Scientist: The target is the divalent-cation tolerance protein CutA from Alphaproteobacteria: MIHVSTTCPDLDSARMLACTALQARLAASANITPGIRSLFHWRGTIEEQEEVGLTLKTRAAHRQSLMELIEEEHPCDLPVIIWEEVGAGSDAEAWVSEETGGD

The starting nanobody, numbered sequentially along its chain, is: QVQLVETGGGLVQPGGSLRLSCAASGFDFSKHYMGWARQVPGKGLEWVSYIGRRGYAVYQDSVKGRFTISRDNAKSTVYLQMNSLKPEDTAVYYCATVTWDSSGRLQFESWGQGTQVTVSS

Predicted structure:
């Protein structure tokens, strides 16, 4: 399975993305982490803001479609979206496959 | 004041098509998810489709491949193209704003008055 992750400016944005991905069966689960303190380079300074983390679990075959959904619906114009291959127990792998395969 | 006005309903034969429109006013339309729900006779209210701020669309399984939701943010209008209509699609169709509550339930907020769609021979 894979994790697809991004950060959102607020909880409502993260929840809208998560629920849209789940409803479309592009993800099996979502983890939303409030209270993220983000520091980043922007126009020659280091900026700081509070963000909400979003991590989605899905099958590798859904990676491109899920990233397209996030890019299209994300409140930021140029969101940073990352993905990683992860291993899990056999029951968790089967559950992710079932929830994202339309079965 | 939020207003949603549905048009385009009517009587159609099985296999026919209709296009519903929903004109929105009184809020920032481009910032909202929009959707369609229907009240089926003898059955409760059910969601049909919704569309994100920039056009990502989600469909109930029973209408996938037959219905297409779209939006025009410049005109503050959402559409539902309904093809291959069946008698079970007979319902009052409502346009609404869409969100999710804290329990993860899809919520259709701020409703229009509805438009009747009747599919009959």
């Amino acid at each position: 399975m894979i994790h697809v992750s991004t950060t959102c400016p607020d909880l409502d944005s993260a929840r809208m993305l998560a629920c849209t991905a789940l409803q479309a069966r592009l993800a099996a689960s979502a983890n939303i982490t409030p209270g993220i303190r983000s520091l980043f380079h922007w126009r020659g300074t280091i900026e700081e803001q509070e963000e909400v983390g979003l991590t989605l679990k899905t099958r590798a075959a859904h990676r491109q479609s899920l990233m397209e959904l996030i890019e299209e619906e994300h409140p930021c114009d140029l969101p940073v979206i990352i993905w990683e291959e992860v291993g899990a127990g056999s029951d968790a792998e089967a559950w992710v496959s079932e929830e994202t395969g339309g079965d | 004041q939020v207003q949603l006005v549905e048009t385009g309903g009517g009587l159609v034969q099985p296999g026919g098509s209709l296009r519903l429109s929903c004109a929105a006013s009184g809020f920032d339309f481009s910032k909202h998810y929009m959707g369609w729900a229907r009240q089926v006779p003898g059955k409760g209210l059910e969601w049909v489709s919704y569309i994100g701020r920039r056009g990502y669309a989600v469909y109930q399984d029973s209408v996938k491949g037959r219905f297409t939701i779209s939006r025009d943010n410049a005109k503050s209008t959402v559409y539902l193209q309904m093809n291959s209509l069946k008698p079970e699609d007979t319902a009052v169709y409502y346009c609404a704003t869409v969100t999710w509550d804290s329990s993860g339930r899809l919520q259709f907020e701020s409703w229009g008055q509805g438009t009747q769609v009747t599919v009959s021979s």

All structures and binding effects discussed here come from computation rather than experiment.

What happens with Gly55Tyr and Val58His in the binder's CDR2?

Colleague: The Gly55 backbone hydrogen-bonds to target Glu73, and Val58 rests against target Gln23 and Ala24. The mutant ranks far lower, with no reliable binding pose. The larger, more polar histidine may fit poorly against that helix, though the two replacements cannot be separated.

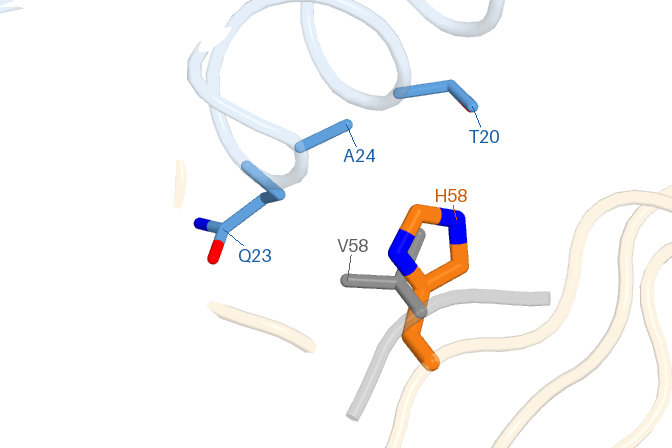
Val58His near target Thr20, Gln23 and Ala24, with the old side chain gray, the new one orange and target residues blue. Each close-up shows one of several predicted models, with close polar atoms joined by dashes; the discussion ignores those that don't recur across predictions.

Scientist: What about Gly52Ala with Tyr56Phe, also in CDR2?

Colleague: Gly52 only grazes target Glu73. Tyr56 lies against target Thr20, Leu69 and Glu73, and its backbone hydrogen-bonds to Glu73. Predicted affinity increases, making this mutant the parent sequence. Ala52 now packs against Glu73, Phe56 keeps the tyrosine's contacts, and binder Arg53 gains a salt bridge to target Asp12. The added methyl may fill a small gap, while a ring without a hydroxyl may suit the surface around Leu69.

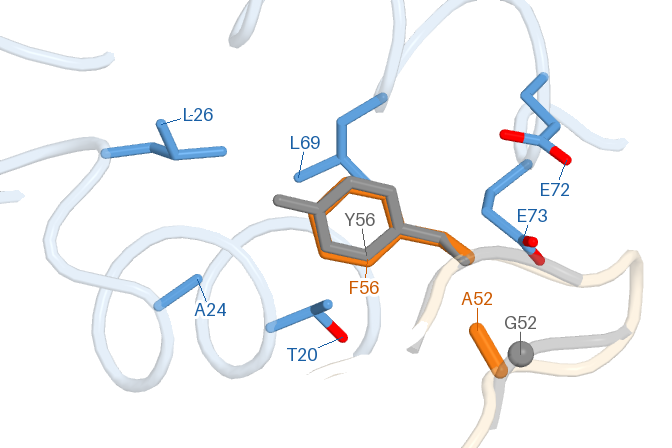
Gly52Ala and Tyr56Phe with target Thr20, Leu69 and Glu73.

Scientist: And Tyr33Ile in CDR1, together with Gly55Leu?

Colleague: Tyr33 packs against target Met16 and Thr20, hydrogen-bonding to Thr20 and the Met16 backbone. Gly55 has its backbone bond to Glu73. This is a large predicted loss, and no dependable pose emerges. Isoleucine has neither tyrosine's reach nor its hydroxyl, a plausible cause, although Leu55 may contribute.

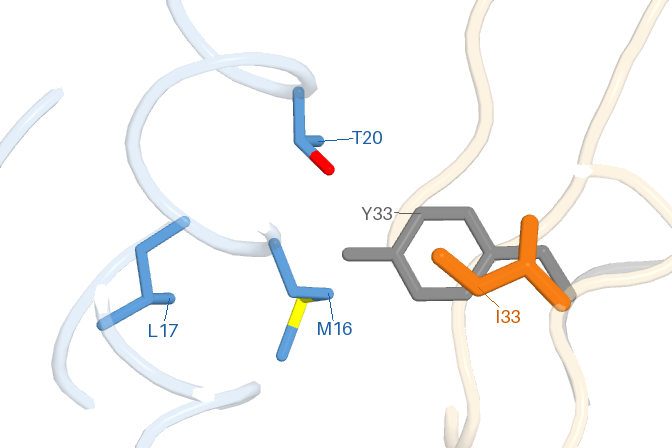
Tyr33Ile beside target Met16, Leu17 and Thr20.

Scientist: How do Asp101Gln and Ser102Lys in CDR3 fare?

Colleague: The Asp101 backbone hydrogen-bonds to target Arg15, which Ser102 just brushes. The calculation strongly disfavors the pair and cannot place the binder with confidence. Together they make the loop more positive beside an arginine, so repulsion is a reasonable inference.

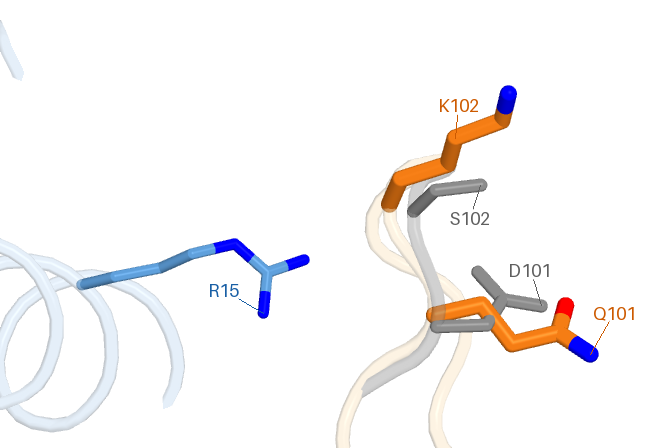
Asp101Gln and Ser102Lys near target Arg15, with the mutant laid onto the parent sequence's pose.

Scientist: What do Tyr50Ser and Arg54Ile do in CDR2?

Colleague: Tyr50 leans on target Gln23. Arg54 lies along target Glu72 and Glu73, with hydrogen bonds from its backbone to Glu73 and to the backbone of target His74. Predicted affinity decreases sharply, leaving no trustworthy pose. Serine probably cannot cover what the ring did, and isoleucine removes a positive charge from an acidic patch.

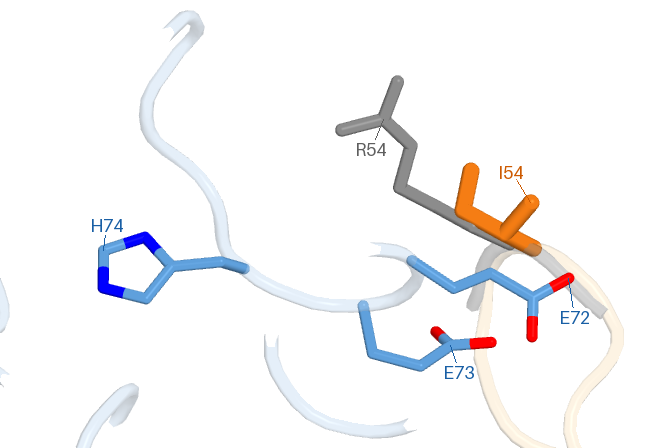
Arg54Ile beside target Glu72, Glu73 and His74.

Scientist: Suppose the replacements are Ala52Glu and, in CDR3, Gly104Gln?

Colleague: Ala52 sits against target Glu73, while Gly104 hardly reaches target Arg15. They are expected to reduce affinity greatly, and the binder's placement becomes uncertain. Glu52 would push a larger, negative side chain toward another glutamate, which seems the likelier problem.

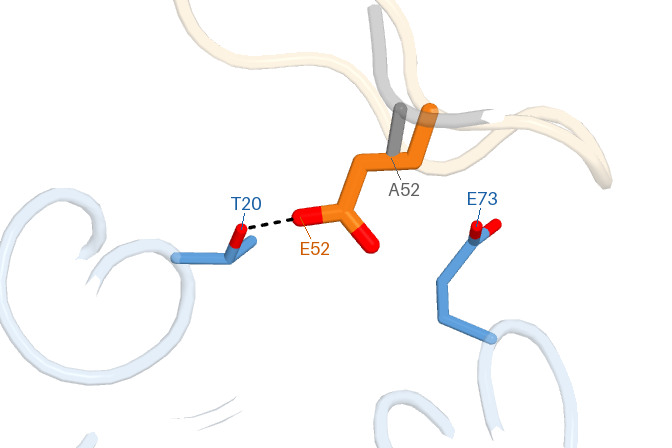
Ala52Glu near target Thr20 and Glu73.

Scientist: How about Arg53Leu with Gly55Tyr?

Colleague: Both old CDR2 residues hydrogen-bond to target Glu73 through their backbones, and Arg53 has the salt bridge to Asp12. The mutant ranks about level, so the parent sequence stays. Both backbone bonds survive, Leu53 packs against target Pro75, and Tyr55 against target Glu72. That packing may offset the lost salt bridge. Since position 55 can accept tyrosine here, His58 looks more suspect in the first mutant.

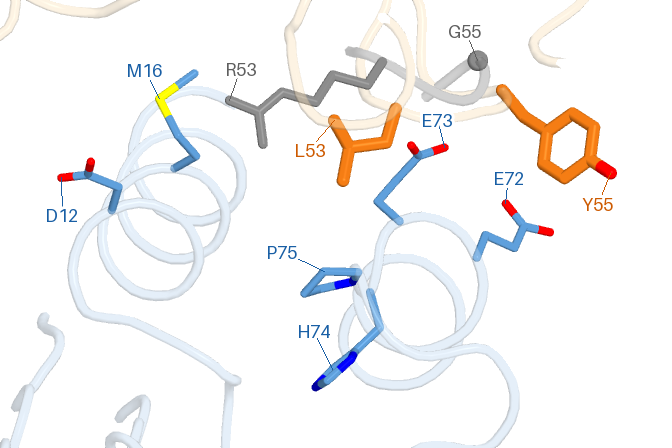
Arg53Leu and Gly55Tyr with target Asp12, Glu72, Glu73 and Pro75.

Scientist: What comes of Gly104Ile and Leu106Ile in CDR3?

Colleague: Gly104 is at the fringe of target Arg15, and Leu106 at the fringe of target Gln23. The mutant ranks lower. Ile106 packs against Gln23, but Ile104 only skims Arg15 and target Cys19. Among other shifts, binder Tyr33 loses its hydrogen bond to Thr20 and Arg53 its salt bridge. The branched side chains may nudge the binder out of its better fit.

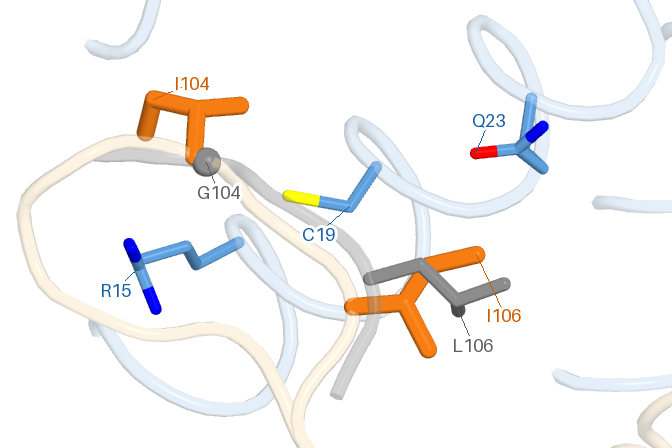
Gly104Ile and Leu106Ile near target Arg15, Cys19 and Gln23.

Scientist: And Arg53Tyr combined with Phe56Ile?

Colleague: Arg53 pairs with target Asp12, Phe56 covers target Thr20, Leu69 and Glu73, and both backbones bond to Glu73. The pair is heavily disfavored by the calculation, with no convincing pose. Position 53 has already tolerated leucine, so suspicion falls on Ile56, which probably cannot span the surface that a flat ring does.

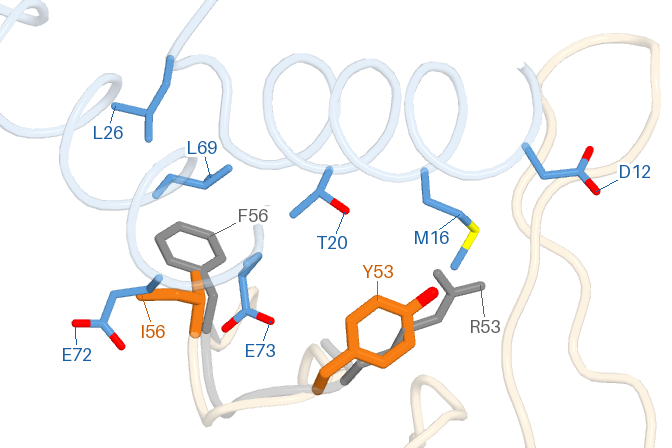
Arg53Tyr and Phe56Ile with target Asp12, Thr20, Leu69 and Glu73.

Scientist: What is predicted for Ser102Ile and Gly104Lys?

Colleague: Both old CDR3 residues make only glancing contact with target Arg15. Predicted affinity decreases greatly. The pose shifts, neither new residue holds a steady target contact, and binder Trp100 comes off target Met16. The Tyr33 bond to Thr20 and the Arg53 salt bridge also go. Lysine near Arg15 may again be unwelcome, though added bulk could matter too.

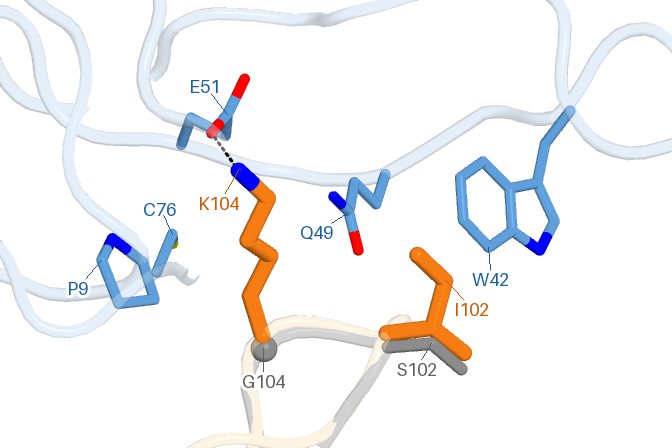
Ser102Ile and Gly104Lys with target Pro9, Trp42, Gln49, Glu51 and Cys76, with the old binder laid onto the new pose.

Scientist: What if Ala52Gly is paired with Val58Leu?

Colleague: Ala52 packs against target Glu73, and Val58 against target Ala24. The result is a large predicted loss. Leu58 reaches both Gln23 and Ala24, but Gly52 scarcely meets Glu73, binder Arg54 stops packing there, and the Arg53 salt bridge disappears. Removing the methyl may loosen CDR2, and leucine may be too large at 58.

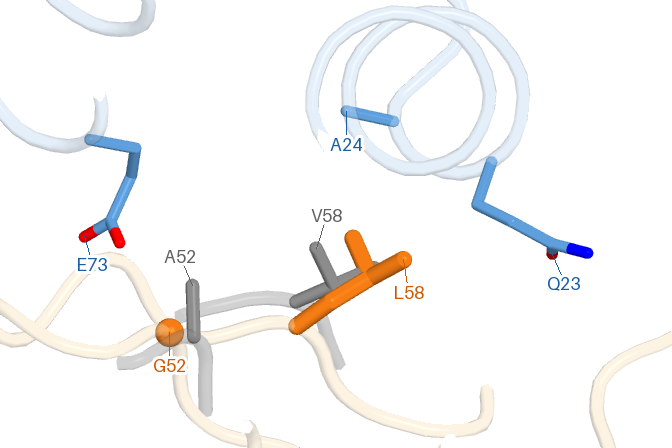
Ala52Gly and Val58Leu near target Gln23, Ala24 and Glu73.

Scientist: How does Arg53Leu do alongside Phe56Tyr?

Colleague: Arg53 supplies the salt bridge to target Asp12, and Phe56 lies over target Thr20, Leu69 and Glu73. This is expected to reduce affinity. Leu53 keeps only its backbone bond to Glu73. Tyr56 retains the ring's contacts and adds target Ala24, which binder Val58 loses. The hydroxyl may be awkward in this largely nonpolar spot, or the salt bridge may be missed with no new packing at 53 to compensate.

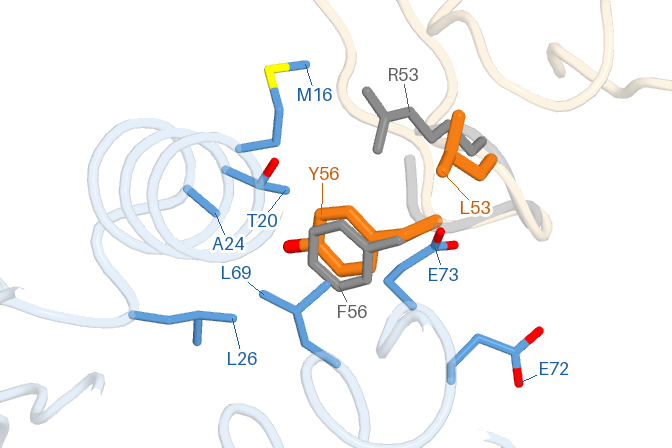
Arg53Leu and Phe56Tyr with target Thr20, Ala24, Leu69 and Glu73.

Scientist: And Ala52Gly with Phe56Ile?

Colleague: Both old residues press on target Glu73, with Phe56 extending to Thr20 and Leu69. The mutant ranks much lower and has no well-defined pose. Both side chains shrink around the same glutamate, probably leaving too little packing to seat the loop.

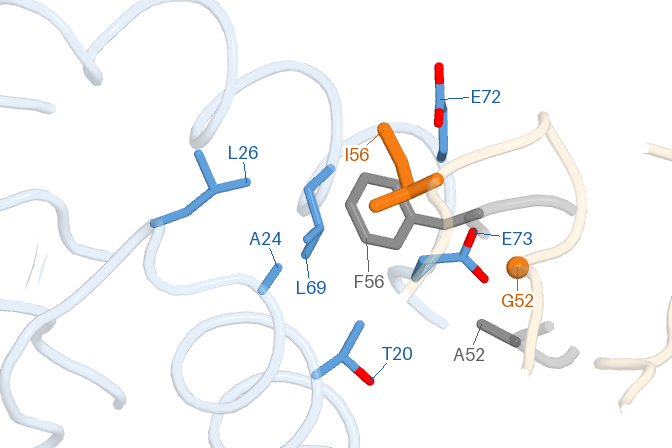
Ala52Gly and Phe56Ile with target Thr20, Leu69 and Glu73.

Scientist: What about Trp100Tyr and Ser102Glu in CDR3?

Colleague: Trp100 covers target Met16, Cys19 and Thr20, and its backbone hydrogen-bonds to Arg15, which Ser102 lightly touches. The calculation favors this mutant, and it becomes the parent sequence. Tyr100 packs against Arg15, Met16 and Cys19, while Glu102 remains at the edge of Arg15. Binder Arg53 loses its salt bridge. The smaller ring may fit this helix better, and glutamate may complement the arginine's charge, but neither is isolated.

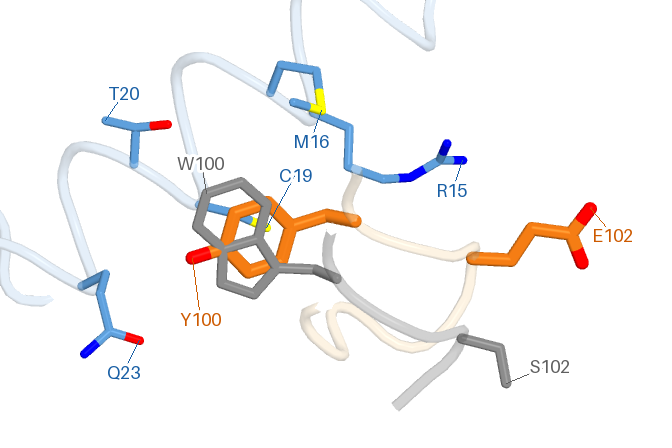
Trp100Tyr and Ser102Glu beside target Arg15, Met16 and Cys19.

Scientist: What follows from Arg53Pro with Asp101Ser?

Colleague: Arg53 now has just its backbone bond to target Glu73, and Asp101 is in slight contact with target Arg15. This is a predicted gain, and both replacements enter the parent sequence. Pro53 and Ser101 hardly touch the target, while binder Tyr50 trades packing on Gln23 for a hydrogen bond to Thr20. The contacts do not clearly explain the gain, though proline may stiffen CDR2 in a useful shape.

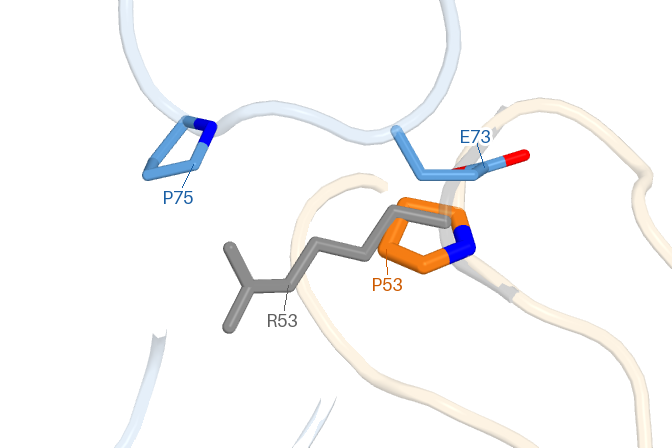
Arg53Pro near target Glu73 and Pro75.

Scientist: And Arg54Gly together with Tyr100His?

Colleague: Arg54 stretches along target Glu72 and Glu73, and Tyr100 across target Arg15, Met16 and Cys19. Predicted affinity decreases steeply, so the parent sequence stands. Gly54 keeps the backbone bond to Glu73 but none of the packing, and His100 retains Met16 and Cys19 but loses Arg15. Thinner contact in both loops, plus the lost positive charge, probably accounts for it.

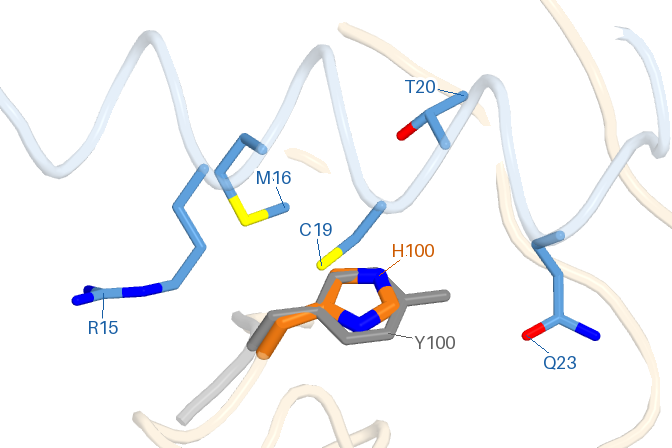
Tyr100His beside target Arg15, Met16 and Cys19.

Scientist: Which design ranks best overall?

Colleague: The one carrying Gly52Ala, Arg53Pro, Tyr56Phe, Trp100Tyr, Asp101Ser and Ser102Glu. It ranks far higher than the start and has a confidently predicted interface. Its sequence is: QVQLVETGGGLVQPGGSLRLSCAASGFDFSKHYMGWARQVPGKGLEWVSYIAPRGFAVYQDSVKGRFTISRDNAKSTVYLQMNSLKPEDTAVYYCATVTYSESGRLQFESWGQGTQVTVSS

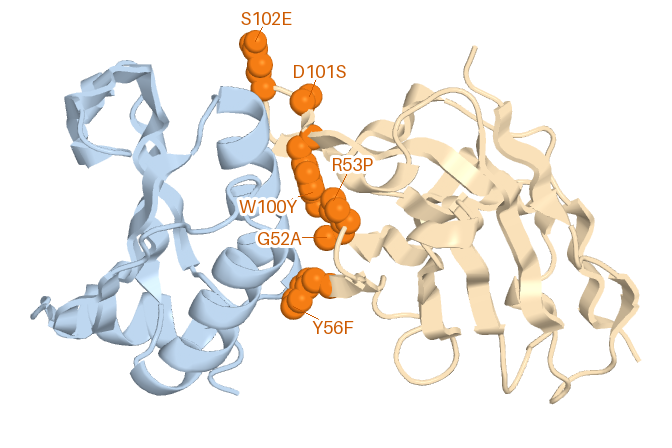
The final complex, with the target pale blue, the binder pale orange and side chains that differ from the start as orange spheres.

Scientist: So what does this target want from a binder?

Colleague: The predictions favor a CDR2 fitted closely around target Glu73. That means a small alanine at binder position 52, a long, positive arginine at 54 along Glu72 and Glu73, and backbone hydrogen bonds from positions 54 to 56. Position 56 suits phenylalanine, whose ring covers target Thr20, Ala24, Leu26, Leu69 and Glu73. Position 53 can do without its charge and accepts proline.

Along the target helix from Arg15 to Ala24, the favored design uses aromatics: binder Tyr33 on Met16, Tyr100 on Arg15, Met16 and Cys19, Tyr50 hydrogen-bonded to Thr20, and framework Trp47 on Gln23. A compact Val58 sits by Gln23 and Ala24, and Glu102 rests against Arg15.

The calculations disfavor mutants that put lysine near target Arg15 or glutamate against Glu73, enlarge binder positions 58 or 104, remove Ala52 or Arg54, or give up the rings at 33, 50 or 56. Because every replacement comes in a pair, these preferences for individual positions remain inferences.